The starting design was a helical minibinder of 82 residues, modelled with its second and third helices lying against the bacterial ribonuclease VapC.

Target sequence: MSWLLDTCILSELARSQPNPHVLGWISGLPNEALFVSVLTLGEIRKEVEKLSQGTRKERLRLWLEHDLVHWFEGRILPVDQGVANQWGELLAMLGRTVPAIDSLLAATALHHGLQLVTRDEKDFAFPGLVVFNPWSFS

Starting binder sequence: SHKEQNEVLFGKIDKYMEKVNKAIKKKSLKKAIKYFNLVLENMIKSYKVKAAGGGTPEVDERLGDYSLQFFRALVAKNKLAQ

Predicted complex (target, then binder):
Amino acid sequence: MSWLLDTCILSELARSQPNPHVLGWISGLPNEALFVSVLTLGEIRKEVEKLSQGTRKERLRLWLEHDLVHWFEGRILPVDQGVANQWGELLAMLGRTVPAIDSLLAATALHHGLQLVTRDEKDFAFPGLVVFNPWSFS
Amino acid sequence: SHKEQNEVLFGKIDKYMEKVNKAIKKKSLKKAIKYFNLVLENMIKSYKVKAAGGGTPEVDERLGDYSLQFFRALVAKNKLAQ
Repeated sequence: MSWLLDTCILSELARSQPNPHVLGWISGLPNEALFVSVLTLGEIRKEVEKLSQGTRKERLRLWLEHDLVHWFEGRILPVDQGVANQWGELLAMLGRTVPAIDSLLAATALHHGLQLVTRDEKDFAFPGLVVFNPWSFS
Repeated sequence: SHKEQNEVLFGKIDKYMEKVNKAIKKKSLKKAIKYFNLVLENMIKSYKVKAAGGGTPEVDERLGDYSLQFFRALVAKNKLAQ
């Protein structure tokens, strides 16, 4: 079983008060089961750069640049031709406008046979996509 | 008081975090898991103190740093288990 983590999972792990169910869930998983999209790293960079200048911002920059990259070495998935083709097929199937980042993330998960991990289950109701929300566990 | 509760909990988190890092360095998986779980337990307790009104900007900054240390320990512990 392998997982594609979206932005909210990684942001949760860096919060001052992460949700205990999220912490418990991810603590029980092997590193090799966890994947991330390059798009998700970009979204985290955006969130970090929006922070006020200070020690917290610098710590989160280092976390993104060193800890996350090291954790996902070999498991940072690009938007390559395979993902792009999956994305085009998905968009044609839906027949409606959907947010680009969400649909690209869904296409990444579908192309690689991964389950998407997110808090925002309703935003990822795409055909064939299996979604898991660790916030919903008690 | 909330300040006293935070001092006790942060002292425990610091202590157990050091022991996790030592256990990982010595490649002692059983001890790494033990102390990792104790870090998690005391972090969760500190979240409860914050929720009960014990939060300050200093507490928030320190808890944020603990979250990043916890993340690093998680990755290293799981790498040791491989």

Helix 3 supplied most of the contacts. Its nonpolar side chains met target residues including L23, I26, W63 and W71, while its charged groups paired with target R59 and D67. Helix 2 lay alongside, reaching the target loop that holds S16, Q17 and P18. All structures described here, and every gain, loss or lack of effect, were estimated by computation rather than measured. Each variant was made from the baseline, meaning the best design up to that point, and compared with it.

Changing L to E at binder position 68 gave a far poorer predicted binder. The leucine, on helix 3, had rested against target A14, R59, L60 and W63, and with glutamate no reliable binding arrangement emerged. The likely cost was the loss of a nonpolar contact, perhaps compounded by partial burial of a charge.

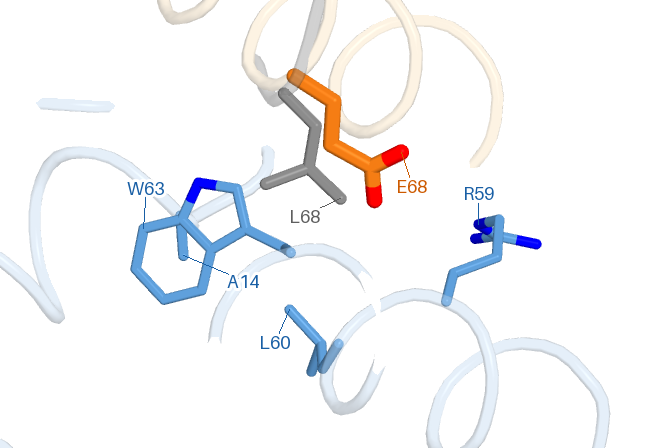
The change of L to E at binder position 68, with the old side chain in gray, the new one in orange, and target A14, R59, L60 and W63 in blue. Throughout, dashed lines are the polar contacts of just the one model drawn; the text goes by what most predictions agree on, which may be fewer bonds.

With G to F at position 64, the design ranked far better and became the baseline. Glycine had only grazed target A14, R15 and S16, whereas the phenyl ring lay against target S16, R56, R59 and L60. Nearby, binder D60 gained a hydrogen bond to target S16 and a salt bridge to R56, although binder L68 lost touch with target A14 and L60. The ring probably filled vacant space along the leucine and the hydrocarbon stems of the arginines, and replacing glycine may also have steadied helix 3.

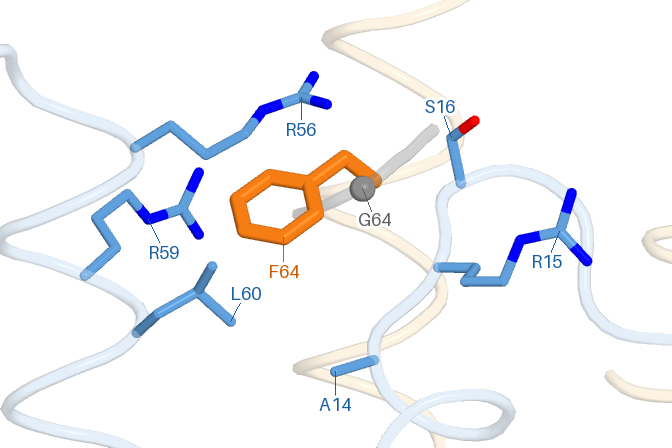
G to F at binder position 64, shown with target A14, R15, S16, R56, R59 and L60.

A variant with Y to G at position 47 came out far behind in the prediction. This helix 2 position kept its backbone hydrogen bond with target Q17, but the ring's contacts with target Q17, P18 and L23 disappeared. A new hydrogen bond from binder K50 to target S16 did not compensate, which suggested that the tyrosine's value lay in its broad side chain.

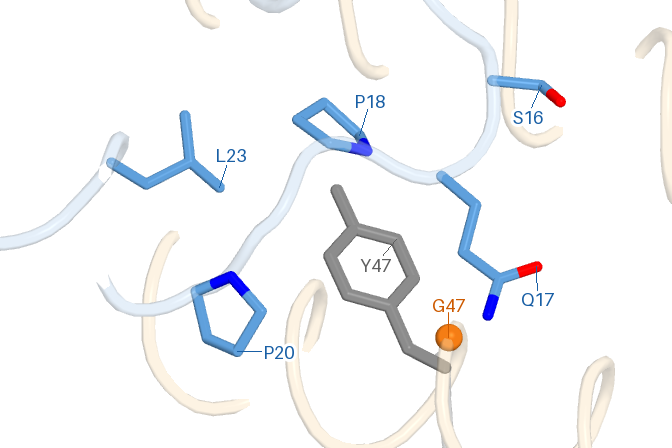
Y to G at binder position 47, beside target S16, Q17, P18, P20 and L23.

The change of F to L at position 70 ranked worse. Either side chain reached from helix 3 to target L23, but binder Y47 lost its hydrogen bond with target Q17 and its contact with L23, and binder N78 lost its hydrogen bond to target N31. Despite some new contacts elsewhere, the smaller residue may have let the helices settle less favorably.

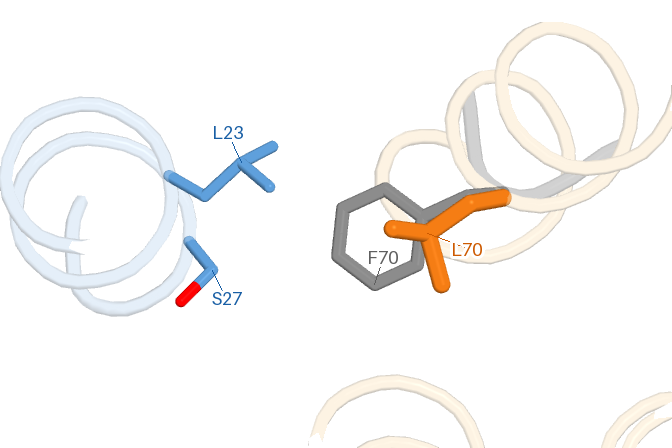
F to L at binder position 70, with target L23 and S27.

Changing K to Q at position 79 left the ranking about level, and the lysine was retained. Both residues, near the end of helix 3, formed a hydrogen bond with target H70, and only lysine also lay closely against it. Neither that extra contact nor the positive charge appeared to matter much.

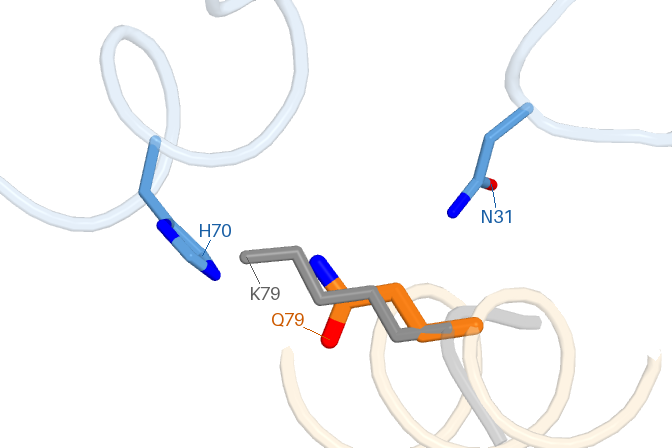
K to Q at binder position 79, near target N31 and H70.

At neighboring position 78, N to Q produced a far poorer predicted binder. Asparagine had formed hydrogen bonds with target N31 and the backbone of target L29. Glutamine preserved the backbone bond and still touched N31, but no longer hydrogen bonded to it. Since both residues carry an amide, the result pointed to reach: an extra methylene probably spoiled the geometry needed to engage both partners.

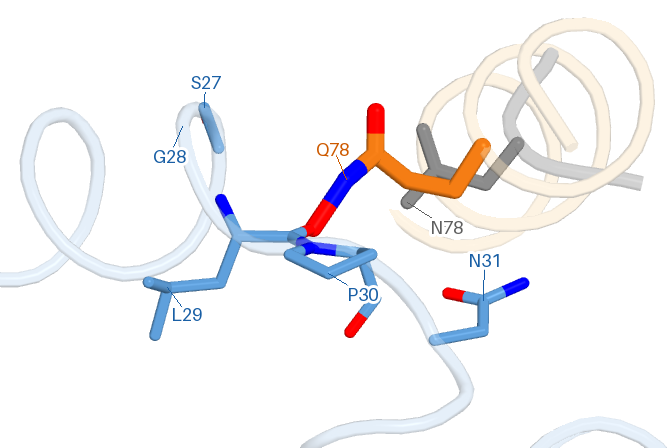
N to Q at binder position 78, alongside target S27, G28, L29, P30 and N31.

The variant carrying L to P at position 74 ranked far worse. Leucine had contacted target I26, and the proline variant could not be placed on the target with confidence. Proline lacks the backbone NH used in helical hydrogen bonding, so distortion of helix 3 was a plausible cause, though its effect could not be separated from the loss of the leucine.

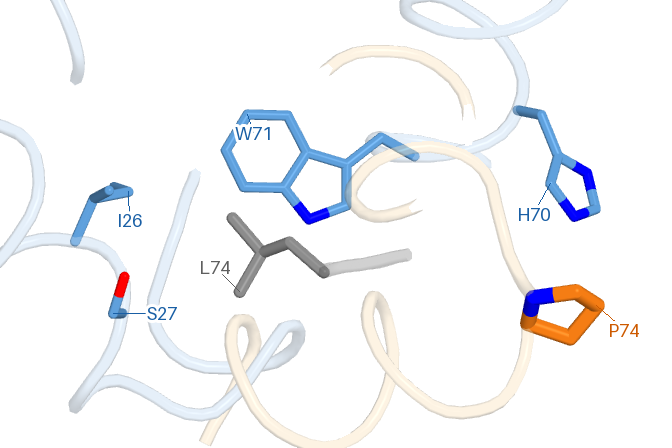
L to P at binder position 74, laid onto the earlier design's pose, with target I26, S27, H70 and W71.

Back at position 68, L to A came out far behind in the prediction. In the baseline this leucine lay against target R59 and W63, and with alanine the binding mode became uncertain. Alanine is uncharged and favors helices, so the result suggested that losing nonpolar bulk was harmful in itself.

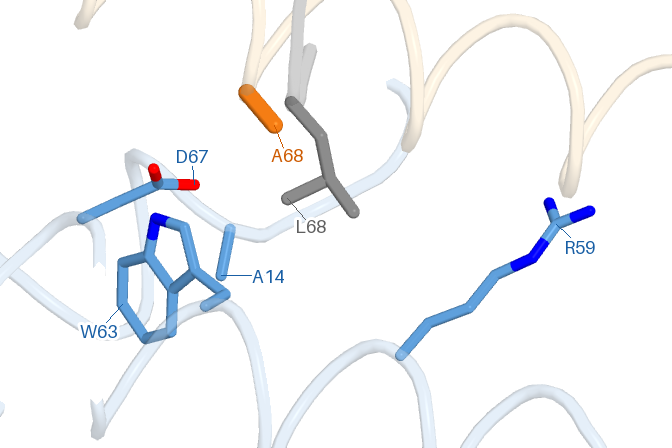
L to A at binder position 68, shown with target A14, R59, W63 and D67.

Changing Y to A at position 47 made a far poorer predicted binder. Without the ring that had covered target Q17, P18 and L23, no dependable complex was obtained. Glycine's earlier result might have been blamed on a more flexible helix, but a similar result with alanine implicated the missing side chain.

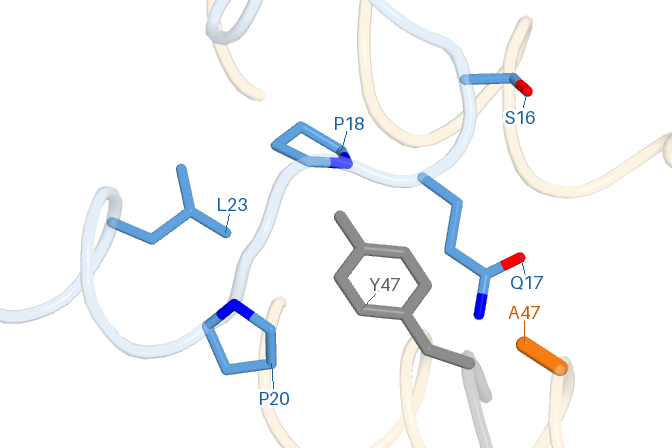
Y to A at binder position 47, superimposed on the earlier design's pose, with target S16, Q17, P18, P20 and L23.

With L to G at position 68, the design ranked far worse. No side chain remained to meet target R59 and W63, and the binder's placement was unresolved. Glutamate, alanine and glycine differ widely in charge and helix preference, so the simplest shared explanation was that none reproduced leucine's hydrophobic fit.

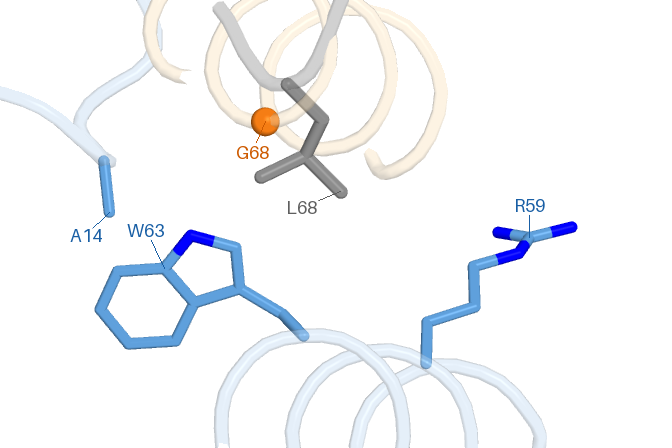
L to G at binder position 68, beside target A14, R59 and W63.

A change of I to M at position 44 came out behind in the prediction. Isoleucine on helix 2 had touched target P20, and methionine kept that contact while also reaching target L23. The contacts therefore did not explain the decline, although ordering a more flexible side chain may have carried a cost.

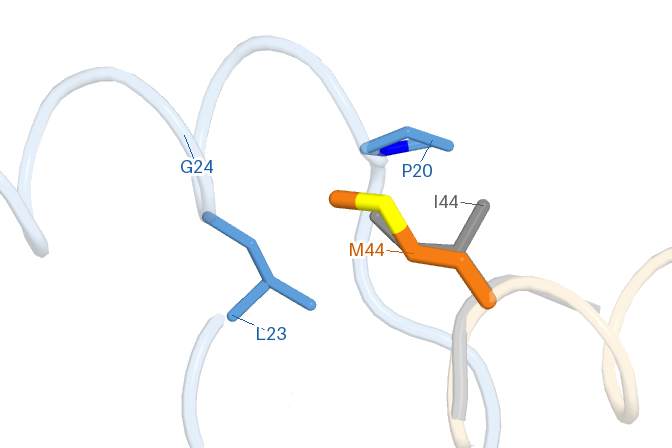
I to M at binder position 44, with target P20, L23 and G24.

One turn away, L to K at position 40 ranked about the same and was not carried forward. Leucine had rested on target L23, while lysine only skimmed target L23, G24 and S27. Binder Y47 also lost its contact with L23. This tolerance suggested a position at the rim of the interface, where a charged tip could remain in water.

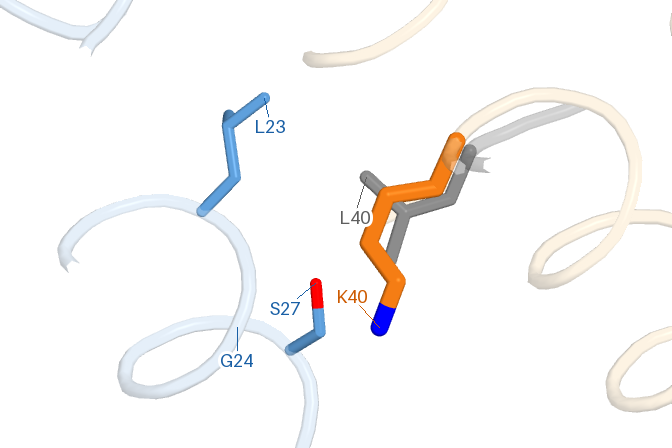
L to K at binder position 40, near target L23, G24 and S27.

Changing F to Q at position 71 gave a better predicted binder, which became the baseline. The phenylalanine on helix 3 had contacted the target's L13, W63, D67, L68 and W71. Glutamine stayed against the tryptophans and added a hydrogen bond to W63. Elsewhere, binder L74 regained contact with target S27, and binder L68 lost contact with target R59. Tryptophan offers a polar NH as well as an aromatic surface, so a well-placed amide may have suited this site better than a bulky ring did.

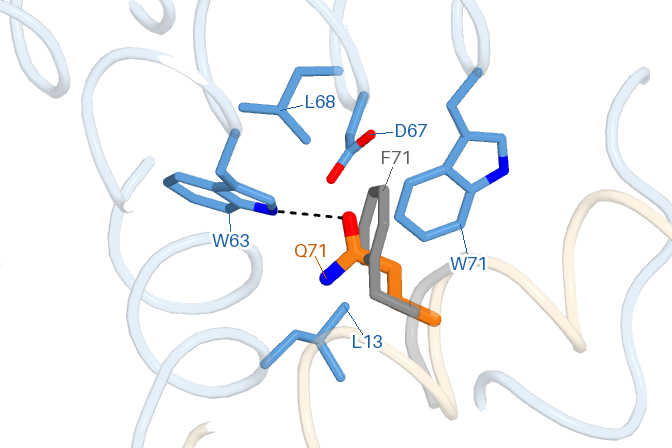
F to Q at binder position 71, among the target's L13, W63, D67, L68 and W71.

The variant with G to L at position 55 came out roughly even with this new baseline, so glycine stayed. In the loop between helices 2 and 3, glycine had made no lasting target contact. Leucine reached target Q17, as did binder L63, but binder Y47 lost its backbone hydrogen bond with that residue. The gains and the loss may have cancelled.

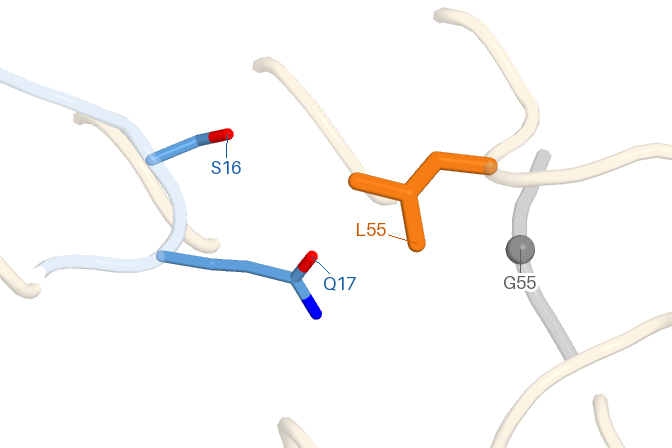
G to L at binder position 55, shown with target S16 and Q17.

At position 63, L to Q made little difference to the ranking and was not kept. Glutamine preserved this helix 3 position's contact with target S16 and also touched and hydrogen bonded to target Q17. Binder D60 gained a backbone hydrogen bond with target S16, while binder Y47 lost its bond with target Q17 and its contact with L23. Interactions around the target loop seemed to have been exchanged without net benefit.

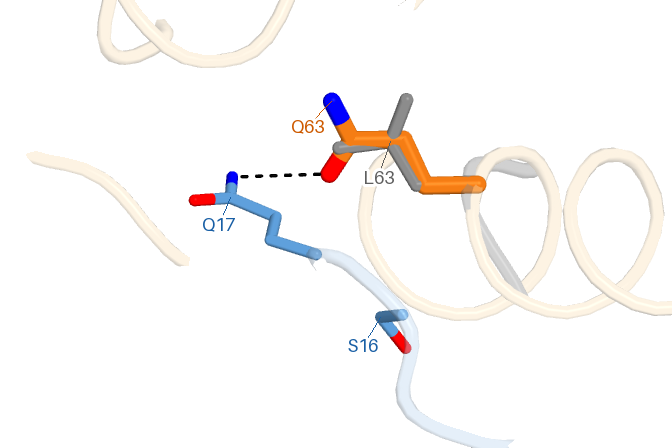
L to Q at binder position 63, beside target S16 and Q17.

Changing K to E at position 77 put the design far behind in the prediction. Lysine had only brushed target S27, yet the glutamate variant had no well-defined position on the target. So slight a contact did not account for the result. Charge reversal might have disturbed electrostatics within the binder or across the interface.

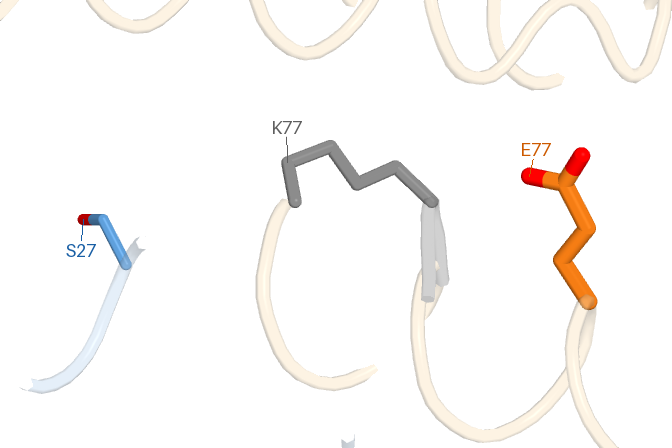
K to E at binder position 77, overlaid on the earlier design's pose, with target S27.

The best design overall carried two changes, G to F at position 64 and F to Q at position 71. It ranked far better than the start, and its interface was predicted with confidence.

Final binder sequence: SHKEQNEVLFGKIDKYMEKVNKAIKKKSLKKAIKYFNLVLENMIKSYKVKAAGGGTPEVDERLFDYSLQFQRALVAKNKLAQ

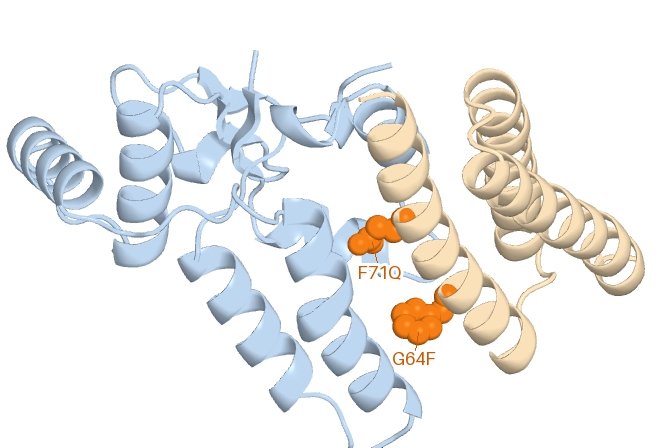
The whole final complex, with the target in pale blue, the binder in pale orange and the side chains that differ from the start as orange spheres.

Against this face of VapC, the predictions favored substantial side chains at three binder positions: phenylalanine at 64 against target R56, R59 and L60, leucine at 68 against target W63, and tyrosine at 47 across target Q17, P18 and L23. They also favored well-placed amides, with glutamine at 71 bonding to target W63 and the shorter asparagine at 78 linking target L29 and N31. Phenylalanine was preferred to leucine at binder position 70, and isoleucine to methionine at 44.

Binder positions 40, 55, 63 and 79 each tolerated the one alternative tried, and added contacts alone did not ensure a better predicted binder. The predictions argued against shrinking binder residues 47 or 68, placing glutamate at 68 or 77, lengthening the amide at 78, and putting proline into helix 3 at 74.